The starting design was a 112-residue nanobody modelled against the regulatory protein RecX from Fastidiosibacteraceae. No binder described here was made or assayed, so structures and outcomes alike are computed.

Target sequence: MSLDNANITDNILLENKARRIIESNQDISTGALIDKLKKKAIPQSMIDKLVIVDEAQQLNNVLRRISSKYPLIKGKTDYDKKQKLLKYLLGKGFDYQLVQKGIDGYFNKNNG

Starting binder: EVQLVESGGGLVQAGGSLRLSCVASGIIIEDNVLAWYRQPPGNERDWVATIIDDDTYYADSVKGRFTVSRDNAKNTLYLQMNSLEPEDTATYYCWDFNRQIWGQGTLVTVSS

Predicted complex (target, then binder):
């Protein structure tokens, strides 16, 4: 196999690996996905090409986590619990403005 | 009773600097999530910066120019604003996430 063919094959294999990681990780934050790709030695240029930020998907990911996590959070007041929720979501690598949007949307929708 | 009082606003030339202060009473700022928002004339309030524990978060429009910090001994939140531009003209508000309260605001005017 010539050097040019080996490099093409390696890039194709690496791109297929990246696409499978992206496909199997659609329910995590974009930041966490990028970290996973970097740990698997996916080049930044390929990450930039393949990772498309879907803000609506990311908001849905945030809202699902709020719905499942908030009932389990313990705190002295509702605001203490919301602070813990905020820290939890930021710790998952979600964008700050997106997390605030999700929290506002979740609690305003439930206030009817 | 929780109160947030902003100060340090004024008239400044483009390219200049200002430091805003927000003195809190009735809460301990070290334990709370605190933020700066701004309301340009005739517009909605926009998020500027947030501090949570030792972590800071900034709107894209102010990254690299503004720094949020706090002095726990004085129970005071700060916003250091450098390289000011006319579009930074706004009333700046301190906001406490935990108690959902606003200060009364301090006006910053940036002239060209």
């Amino acid at each position: 196999m010539s050097l040019d063919n080996a490099n093409i094959t390696d890039n194709i294999l690496l791109e297929n690996k990246a696409r499978r990681i992206i496909e199997s990780n659609q329910d995590i934050s974009t930041g966490a996905l990028i970290d996973k790709l970097k740990k698997k030695a996916i080049p930044q240029s390929m990450i930039d090409k393949l990772v498309i930020v879907d803000e609506a998907q990311q908001l849905n990911n945030v809202l699902r986590r709020i719905s499942s996590k908030y009932p389990l959070i313990k705190g002295k007041t509702d605001y203490d619990k919301k602070q813990k929720l905020l820290k939890y979501l930021l710790g998952k690598g979600f964008d700050y403005q997106l997390v605030q949007k999700g929290i506002d949307g979740y609690f305003n929708k439930n206030n009817g | 009773e929780v109160q947030l009082v902003e100060s340090g606003g004024g008239l400044v030339q483009a390219g200049g600097s200002l430091r805003l202060s927000c003195v809190a009473s009735g809460i301990i700022i070290e334990d709370n999530v605190l933020a700066w928002y701004r309301q340009p004339p005739g517009n909605e309030r926009d998020w500027v910066a947030t501090i949570i524990d030792d972590d800071t978060y900034y709107a894209d429009s102010v990254k690299g120019r503004f720094t949020v910090s706090r002095d726990n001994a004085k129970n005071t939140l700060y916003l250091q604003m450098n390289s000011l531009e006319p579009e930074d003209t706004a009333t700046y508000y301190c906001w406490d996430f935990n108690r959902q309260i606003w200060g009364q605001g301090t006006l910053v005017t940036v002239s060209s």

Residues are numbered sequentially along each chain, without an antibody numbering scheme. The nanobody sat on a helical face of the target. Its CDR1 and CDR3 gathered around target Y79, K82, Q83 and L86, while CDR2 covered L86, K87, L90 and Y96, with a salt bridge from binder D53 to target K87. Framework residue W47 rested against target Y96 and Q97.

Each mutant carried one or more swaps in the binder and was compared with the incumbent, the best design up to that point.

## Mutant 1: Y57W, F97W, R99V

Binder Y57 in CDR2 lay against target L90 and Y96. In CDR3, F97 contacted target K82, Q83 and L86, and R99 grazed Y79. The binder bearing Y57W, F97W and R99V was predicted to underperform the incumbent by a wide margin. It had no reliable placement on the target, and the loss could not be assigned to any one swap.

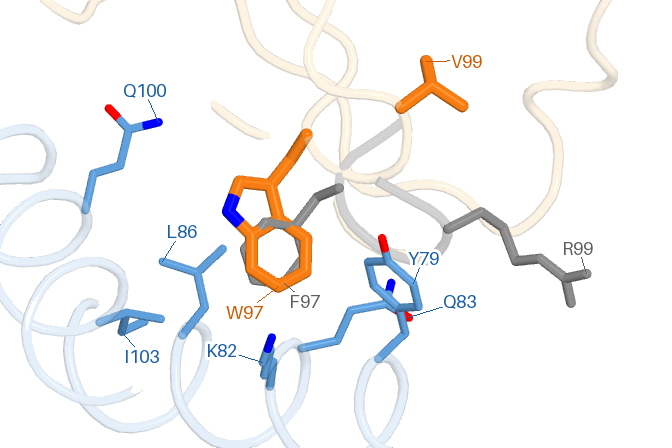
F97W and R99V near target Y79, K82, Q83 and L86, with old side chains gray, new ones orange and target residues blue. These views use one predicted model apiece and draw its polar contacts as dashes; the description keeps to bonds found in a majority of the models.

## Mutant 2: N98I

Binder N98 in CDR3 hydrogen-bonded to target Q83. N98I, when compared with the incumbent, produced looser predicted binding. The complex was uncertain, but isoleucine has no polar side-chain group, so losing that bond was a plausible cause.

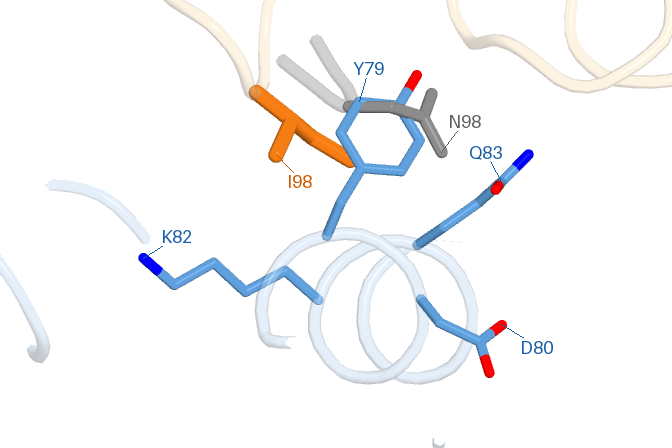
N98I beside target Y79, D80, K82 and Q83.

## Mutant 3: F97Q

The ring of binder F97 lay across target K82, Q83 and L86. Relative to the incumbent, F97Q greatly weakened the predicted association. No dependable pose emerged. A flexible amide probably could not replace a broad ring against leucine and the aliphatic parts of its neighbors.

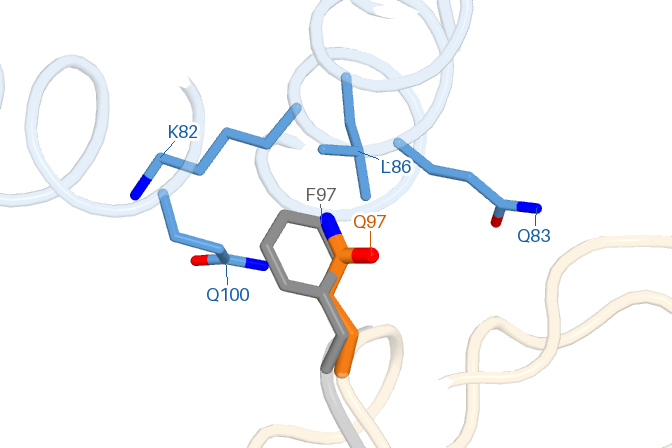
F97Q laid onto the incumbent's pose, near target K82, Q83 and L86.

## Mutant 4: N32D, V33I, F97Y

In CDR1, binder N32 brushed target Q83 and V33 nestled against Q83 and L86, both also touched by F97. The binder bearing N32D, V33I and F97Y fell far short of the incumbent in the prediction and found no settled position. The added charge, methyl group and hydroxyl were all possible culprits.

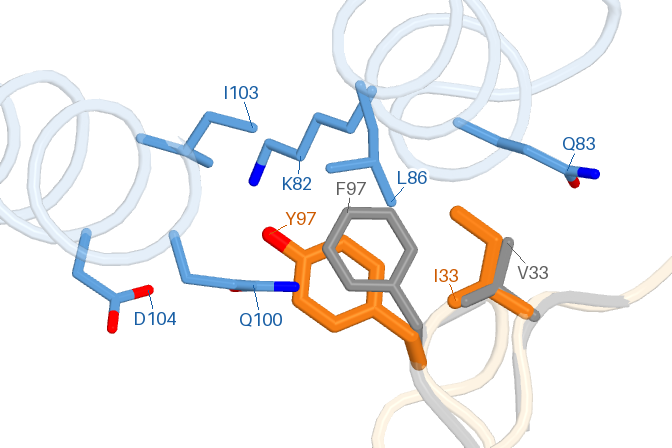
F97Y and V33I laid onto the incumbent's pose, near target K82, Q83 and L86.

## Mutant 5: Y57Q

Binder Y57 covered the hydrophobic pair of target L90 and Y96. Y57Q produced much looser predicted binding than the incumbent. Its placement was unreliable, but this lone swap suggested that the patch preferred a nonpolar surface to an amide, which is costly to withdraw from water.

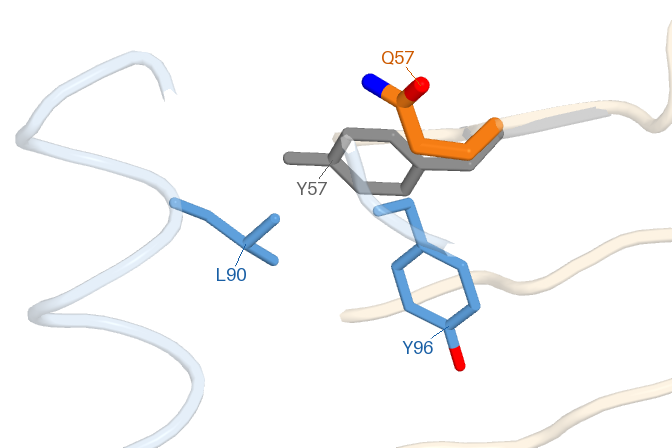
Y57Q laid onto the incumbent's pose, beside target L90 and Y96.

## Mutant 6: N32K, I52V, Y57N

Binder N32 skimmed target Q83, while in CDR2, I52 leaned on target L86 and K87, and Y57 on L90 and Y96. Relative to the incumbent, N32K, I52V and Y57N sharply weakened the predicted association, leaving no trustworthy pose. Both CDR2 swaps removed nonpolar surface, though the new lysine might also have contributed.

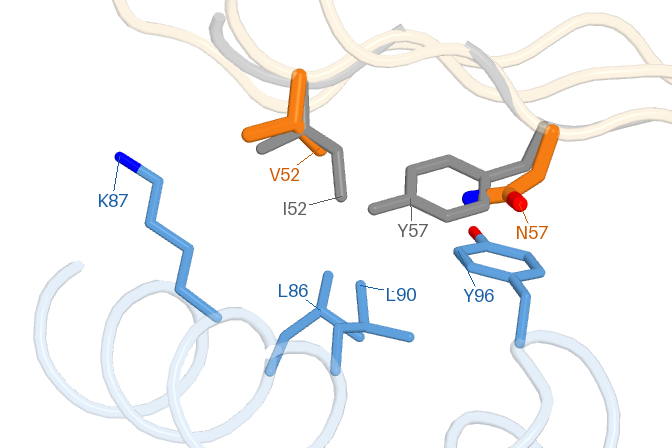
I52V and Y57N laid onto the incumbent's pose, near target L86, K87, L90 and Y96.

## Mutant 7: Y57V, F97S, N98S

Binder Y57 and F97 supplied rings around target L90 and L86, respectively, and N98 bonded to target Q83. The binder bearing Y57V, F97S and N98S was predicted to trail the incumbent badly. It could not be placed with confidence. Shrinking all three side chains probably left too little surface to meet the helices.

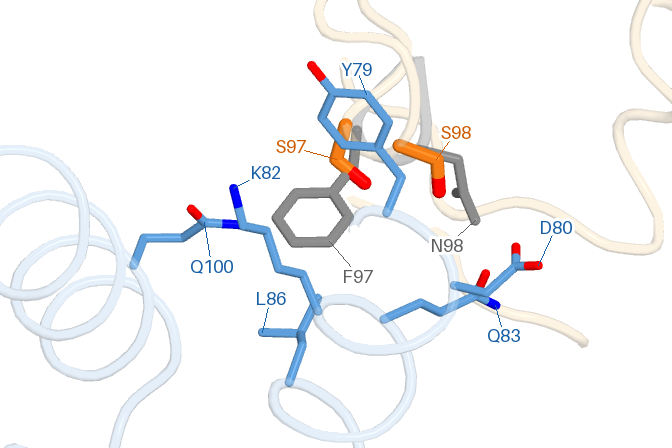
F97S and N98S laid onto the incumbent's pose, near target Y79, K82, Q83 and L86.

## Mutant 8: D31F, I52M, Y57K

Binder D31 in CDR1 made a backbone hydrogen bond with target Q83, while I52 touched L86 and K87, and Y57 touched L90 and Y96. D31F, I52M and Y57K together produced far looser predicted binding than the incumbent, with no clear pose. Lysine would have brought charge to a hydrophobic patch, but its effect was not isolated.

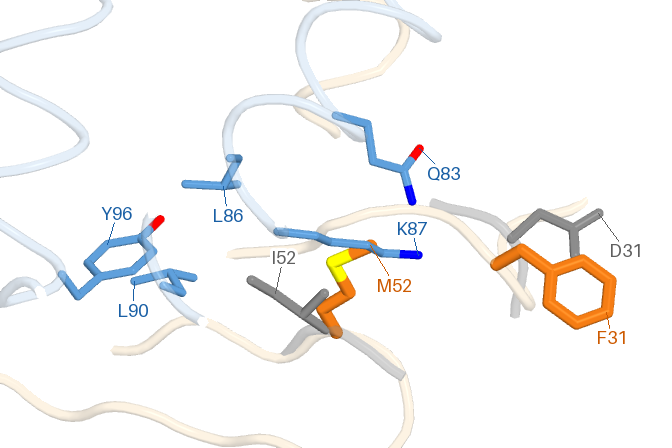
I52M and D31F laid onto the incumbent's pose, near target Q83, L86 and K87.

## Mutant 9: V33T, F97R, N98L

Binder V33 and F97 shared target Q83 and L86, and N98 hydrogen-bonded to Q83. Relative to the incumbent, V33T, F97R and N98L greatly weakened the computed association. The arrangement was uncertain. Arginine near target K82 may have been repelled, and leucine could not keep the asparagine's bond.

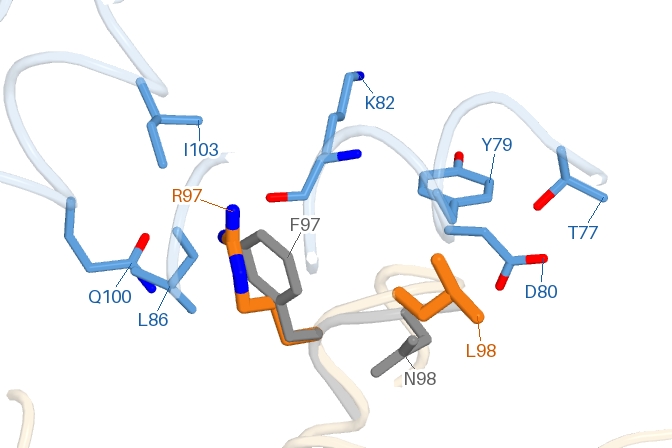
F97R and N98L laid onto the incumbent's pose, near target Y79, K82 and L86.

## Mutant 10: I52T

Binder I52 pressed against target L86 and K87. The binder bearing I52T was predicted to do much worse than the incumbent and lacked a credible pose. Threonine keeps the branching of isoleucine but is shorter and polar, so the site probably needed more hydrocarbon.

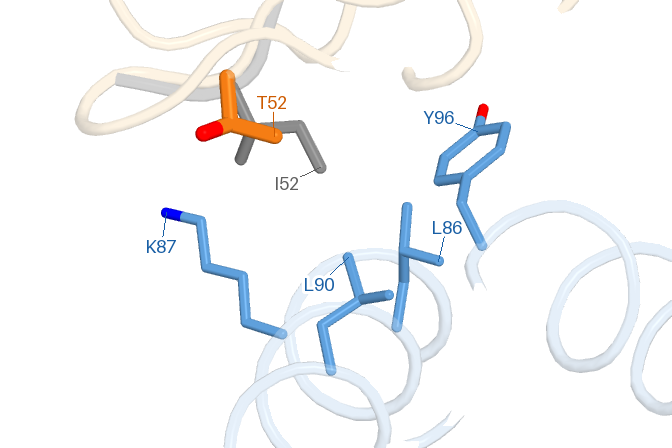
I52T laid onto the incumbent's pose, near target L86, K87 and L90.

## Mutant 11: Y57L

Binder Y57 still spanned target L90 and Y96. Y57L, when compared with the incumbent, produced tighter predicted binding and was carried forward. The leucine touched only Y96. CDR3 contacts shifted too: binder F97 traded target Q83 for target Q100, and binder R99 replaced binder Q100 against target Y79. These contacts did not clearly explain the gain, but nonpolar character seemed to matter more than a ring at position 57.

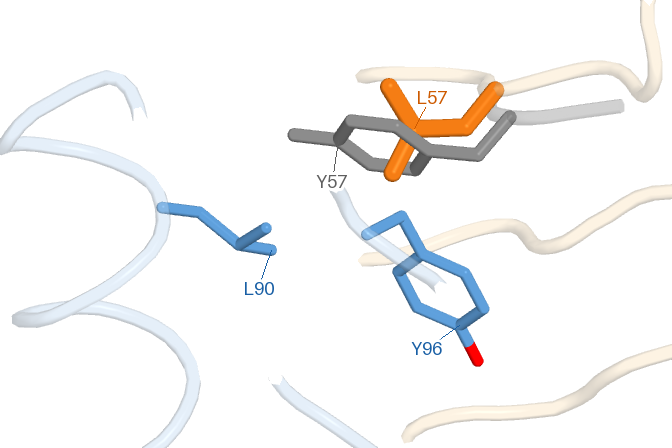
Y57L beside target L90 and Y96.

## Mutant 12: V33M

In the new incumbent, binder V33 sat against target Q83 and L86. Relative to that design, V33M severely weakened the predicted association. No convincing pose remained, perhaps because the long methionine did not fit a space suited to a compact side chain.

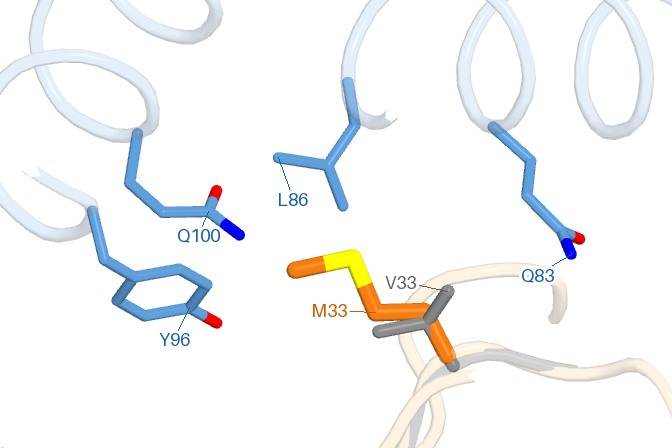
V33M laid onto the incumbent's pose, near target Q83, L86 and Y96.

## Mutant 13: V33T, L57Y, N98L

Binder V33 touched target Q83 and L86, L57 touched Y96, and N98 bonded to Q83. The binder bearing V33T, L57Y and N98L was predicted to underperform the incumbent. T33 now hydrogen-bonded to target Q83, Y57 met L90, and L98 rested on Y79 and Q83 without a hydrogen bond. Undoing the leucine swap at 57 and losing the polar group at 98 could each have contributed.

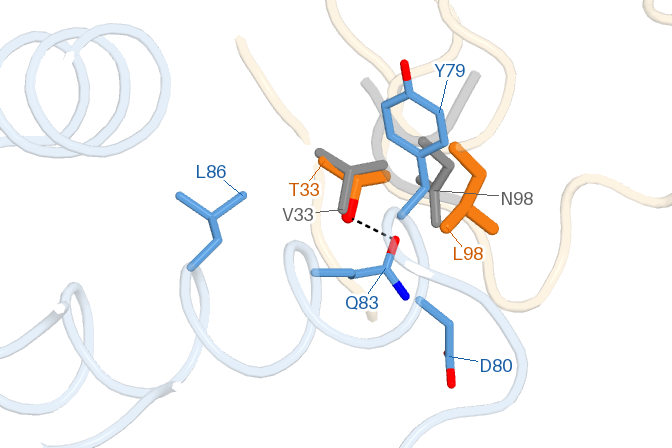
N98L and V33T near target Y79, Q83 and L86.

## Mutant 14: F97W, N98Y, Q100H

Binder F97 contacted target K82, L86 and Q100, and N98 bonded to Q83, while the binder's own Q100, also in CDR3, had no lasting contact. F97W, N98Y and Q100H together produced tighter predicted binding than the incumbent, and all three were kept.

W97 spread across target Y79, K82, Q83, L86 and Q100 and hydrogen-bonded to that Q100. Y98 lay against target Y79 and bonded to D78, while H100 only grazed target Q100 and D104. Binder D31 and V33 made backbone hydrogen bonds with target Y79, and D53 bonded to Q83, although the D31 bond to Q83 and the R99 contact with Y79 were lost.

Large rings able to donate hydrogen bonds plausibly suited this partly polar surface, though no swap was isolated. F97W had also appeared in mutant 1, so its value may have depended on the accompanying residues.

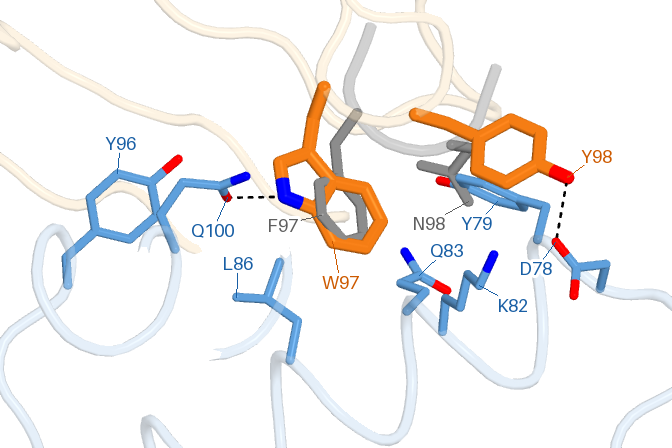
F97W and N98Y among target D78, Y79, K82, Q83, L86 and Q100.

## Mutant 15: W97Y

Binder W97 covered the target from Y79 to L86 and hydrogen-bonded to target Q100. Relative to the incumbent, W97Y greatly weakened the predicted association, and the pose became unreliable. Aromatic character alone appeared insufficient. Tyrosine offers less surface than tryptophan and, unlike phenylalanine, carries a hydroxyl that may have been poorly accommodated.

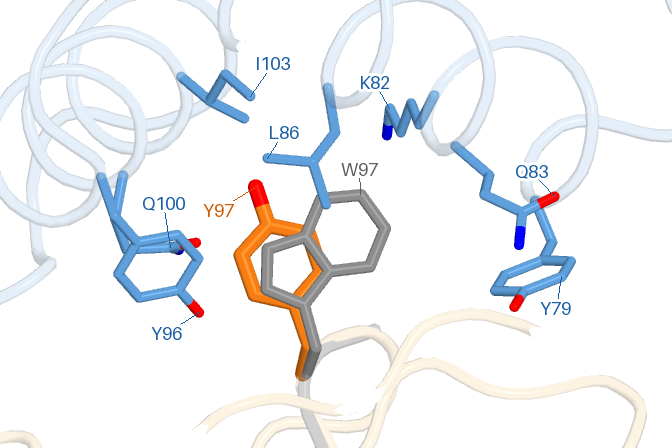
W97Y laid onto the incumbent's pose, near target Y79, K82, Q83, L86 and Q100.

## Mutant 16: N32S, V33L, Y98F

Binder N32 brushed target Y79, V33 bonded to it through the backbone while touching Q83 and L86, and Y98 contacted Y79 and bonded to D78. The binder bearing N32S, V33L and Y98F was predicted to lag far behind the incumbent, with no secure placement. Phenylalanine lacked the hydroxyl to engage D78, and leucine may have crowded position 33, but the effects could not be separated.

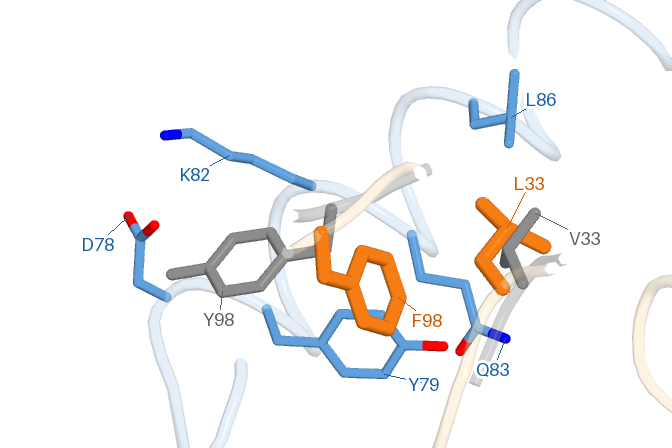
Y98F and V33L laid onto the incumbent's pose, near target D78, Y79, Q83 and L86.

## Mutant 17: V33T, T50L, L57I

Binder V33 contacted target Y79, Q83 and L86. In CDR2, T50 lay against target Y96 and hydrogen-bonded to it, while L57 by now reached both L90 and Y96. V33T, T50L and L57I together produced tighter predicted binding than the incumbent and were retained.

T33 kept the backbone bond to target Y79 and added another hydrogen bond to it, though it no longer packed against Q83 and L86. L50 stayed against Y96 without the hydrogen bond, and I57 preserved both contacts. A valine-sized polar residue and more hydrocarbon around Y96 may have helped, but credit belonged to the set, especially as V33T had also appeared in mutants 9 and 13.

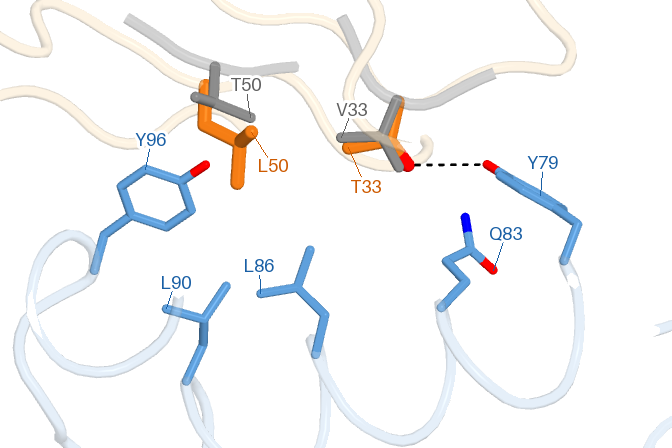
V33T and T50L near target Y79, Q83, L86 and Y96.

## What the target favors

Mutant 17 was the best design overall, with a confidently modelled interface and far better predicted binding than the start. It carried V33T, T50L, Y57I, F97W, N98Y and Q100H.

Final binder: EVQLVESGGGLVQAGGSLRLSCVASGIIIEDNTLAWYRQPPGNERDWVALIIDDDTIYADSVKGRFTVSRDNAKNTLYLQMNSLEPEDTATYYCWDWYRHIWGQGTLVTVSS

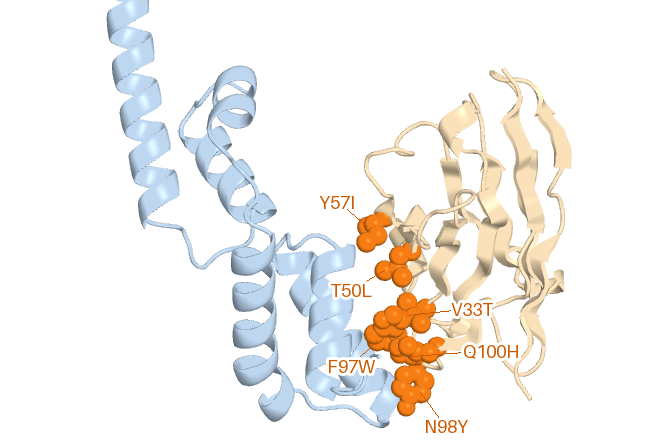
The whole final complex, with the target pale blue, the binder pale orange and side chains that differ from the start as orange spheres.

The predictions favored nonpolar side chains over target L86, L90 and Y96: isoleucine at binder position 52, leucine or isoleucine at 57 and, less certainly, leucine at 50. Around target D78, Y79 and Q100, they favored rings that also hydrogen-bond, with tryptophan at binder 97 and tyrosine at 98 working as part of a set. Position 33 suited a compact valine or threonine. Binder D53, paired with target K87, and W47, against target Y96 and Q97, persisted in the final interface but were never varied.

The clearest things to avoid, judging from single swaps, were glutamine at binder 57 or 97, tyrosine at 97, threonine at 52, methionine at 33 and isoleucine at 98. Overall, the predictions favored close hydrophobic packing through CDR2, with CDR1 and CDR3 supplying hydrogen bonds around target Y79.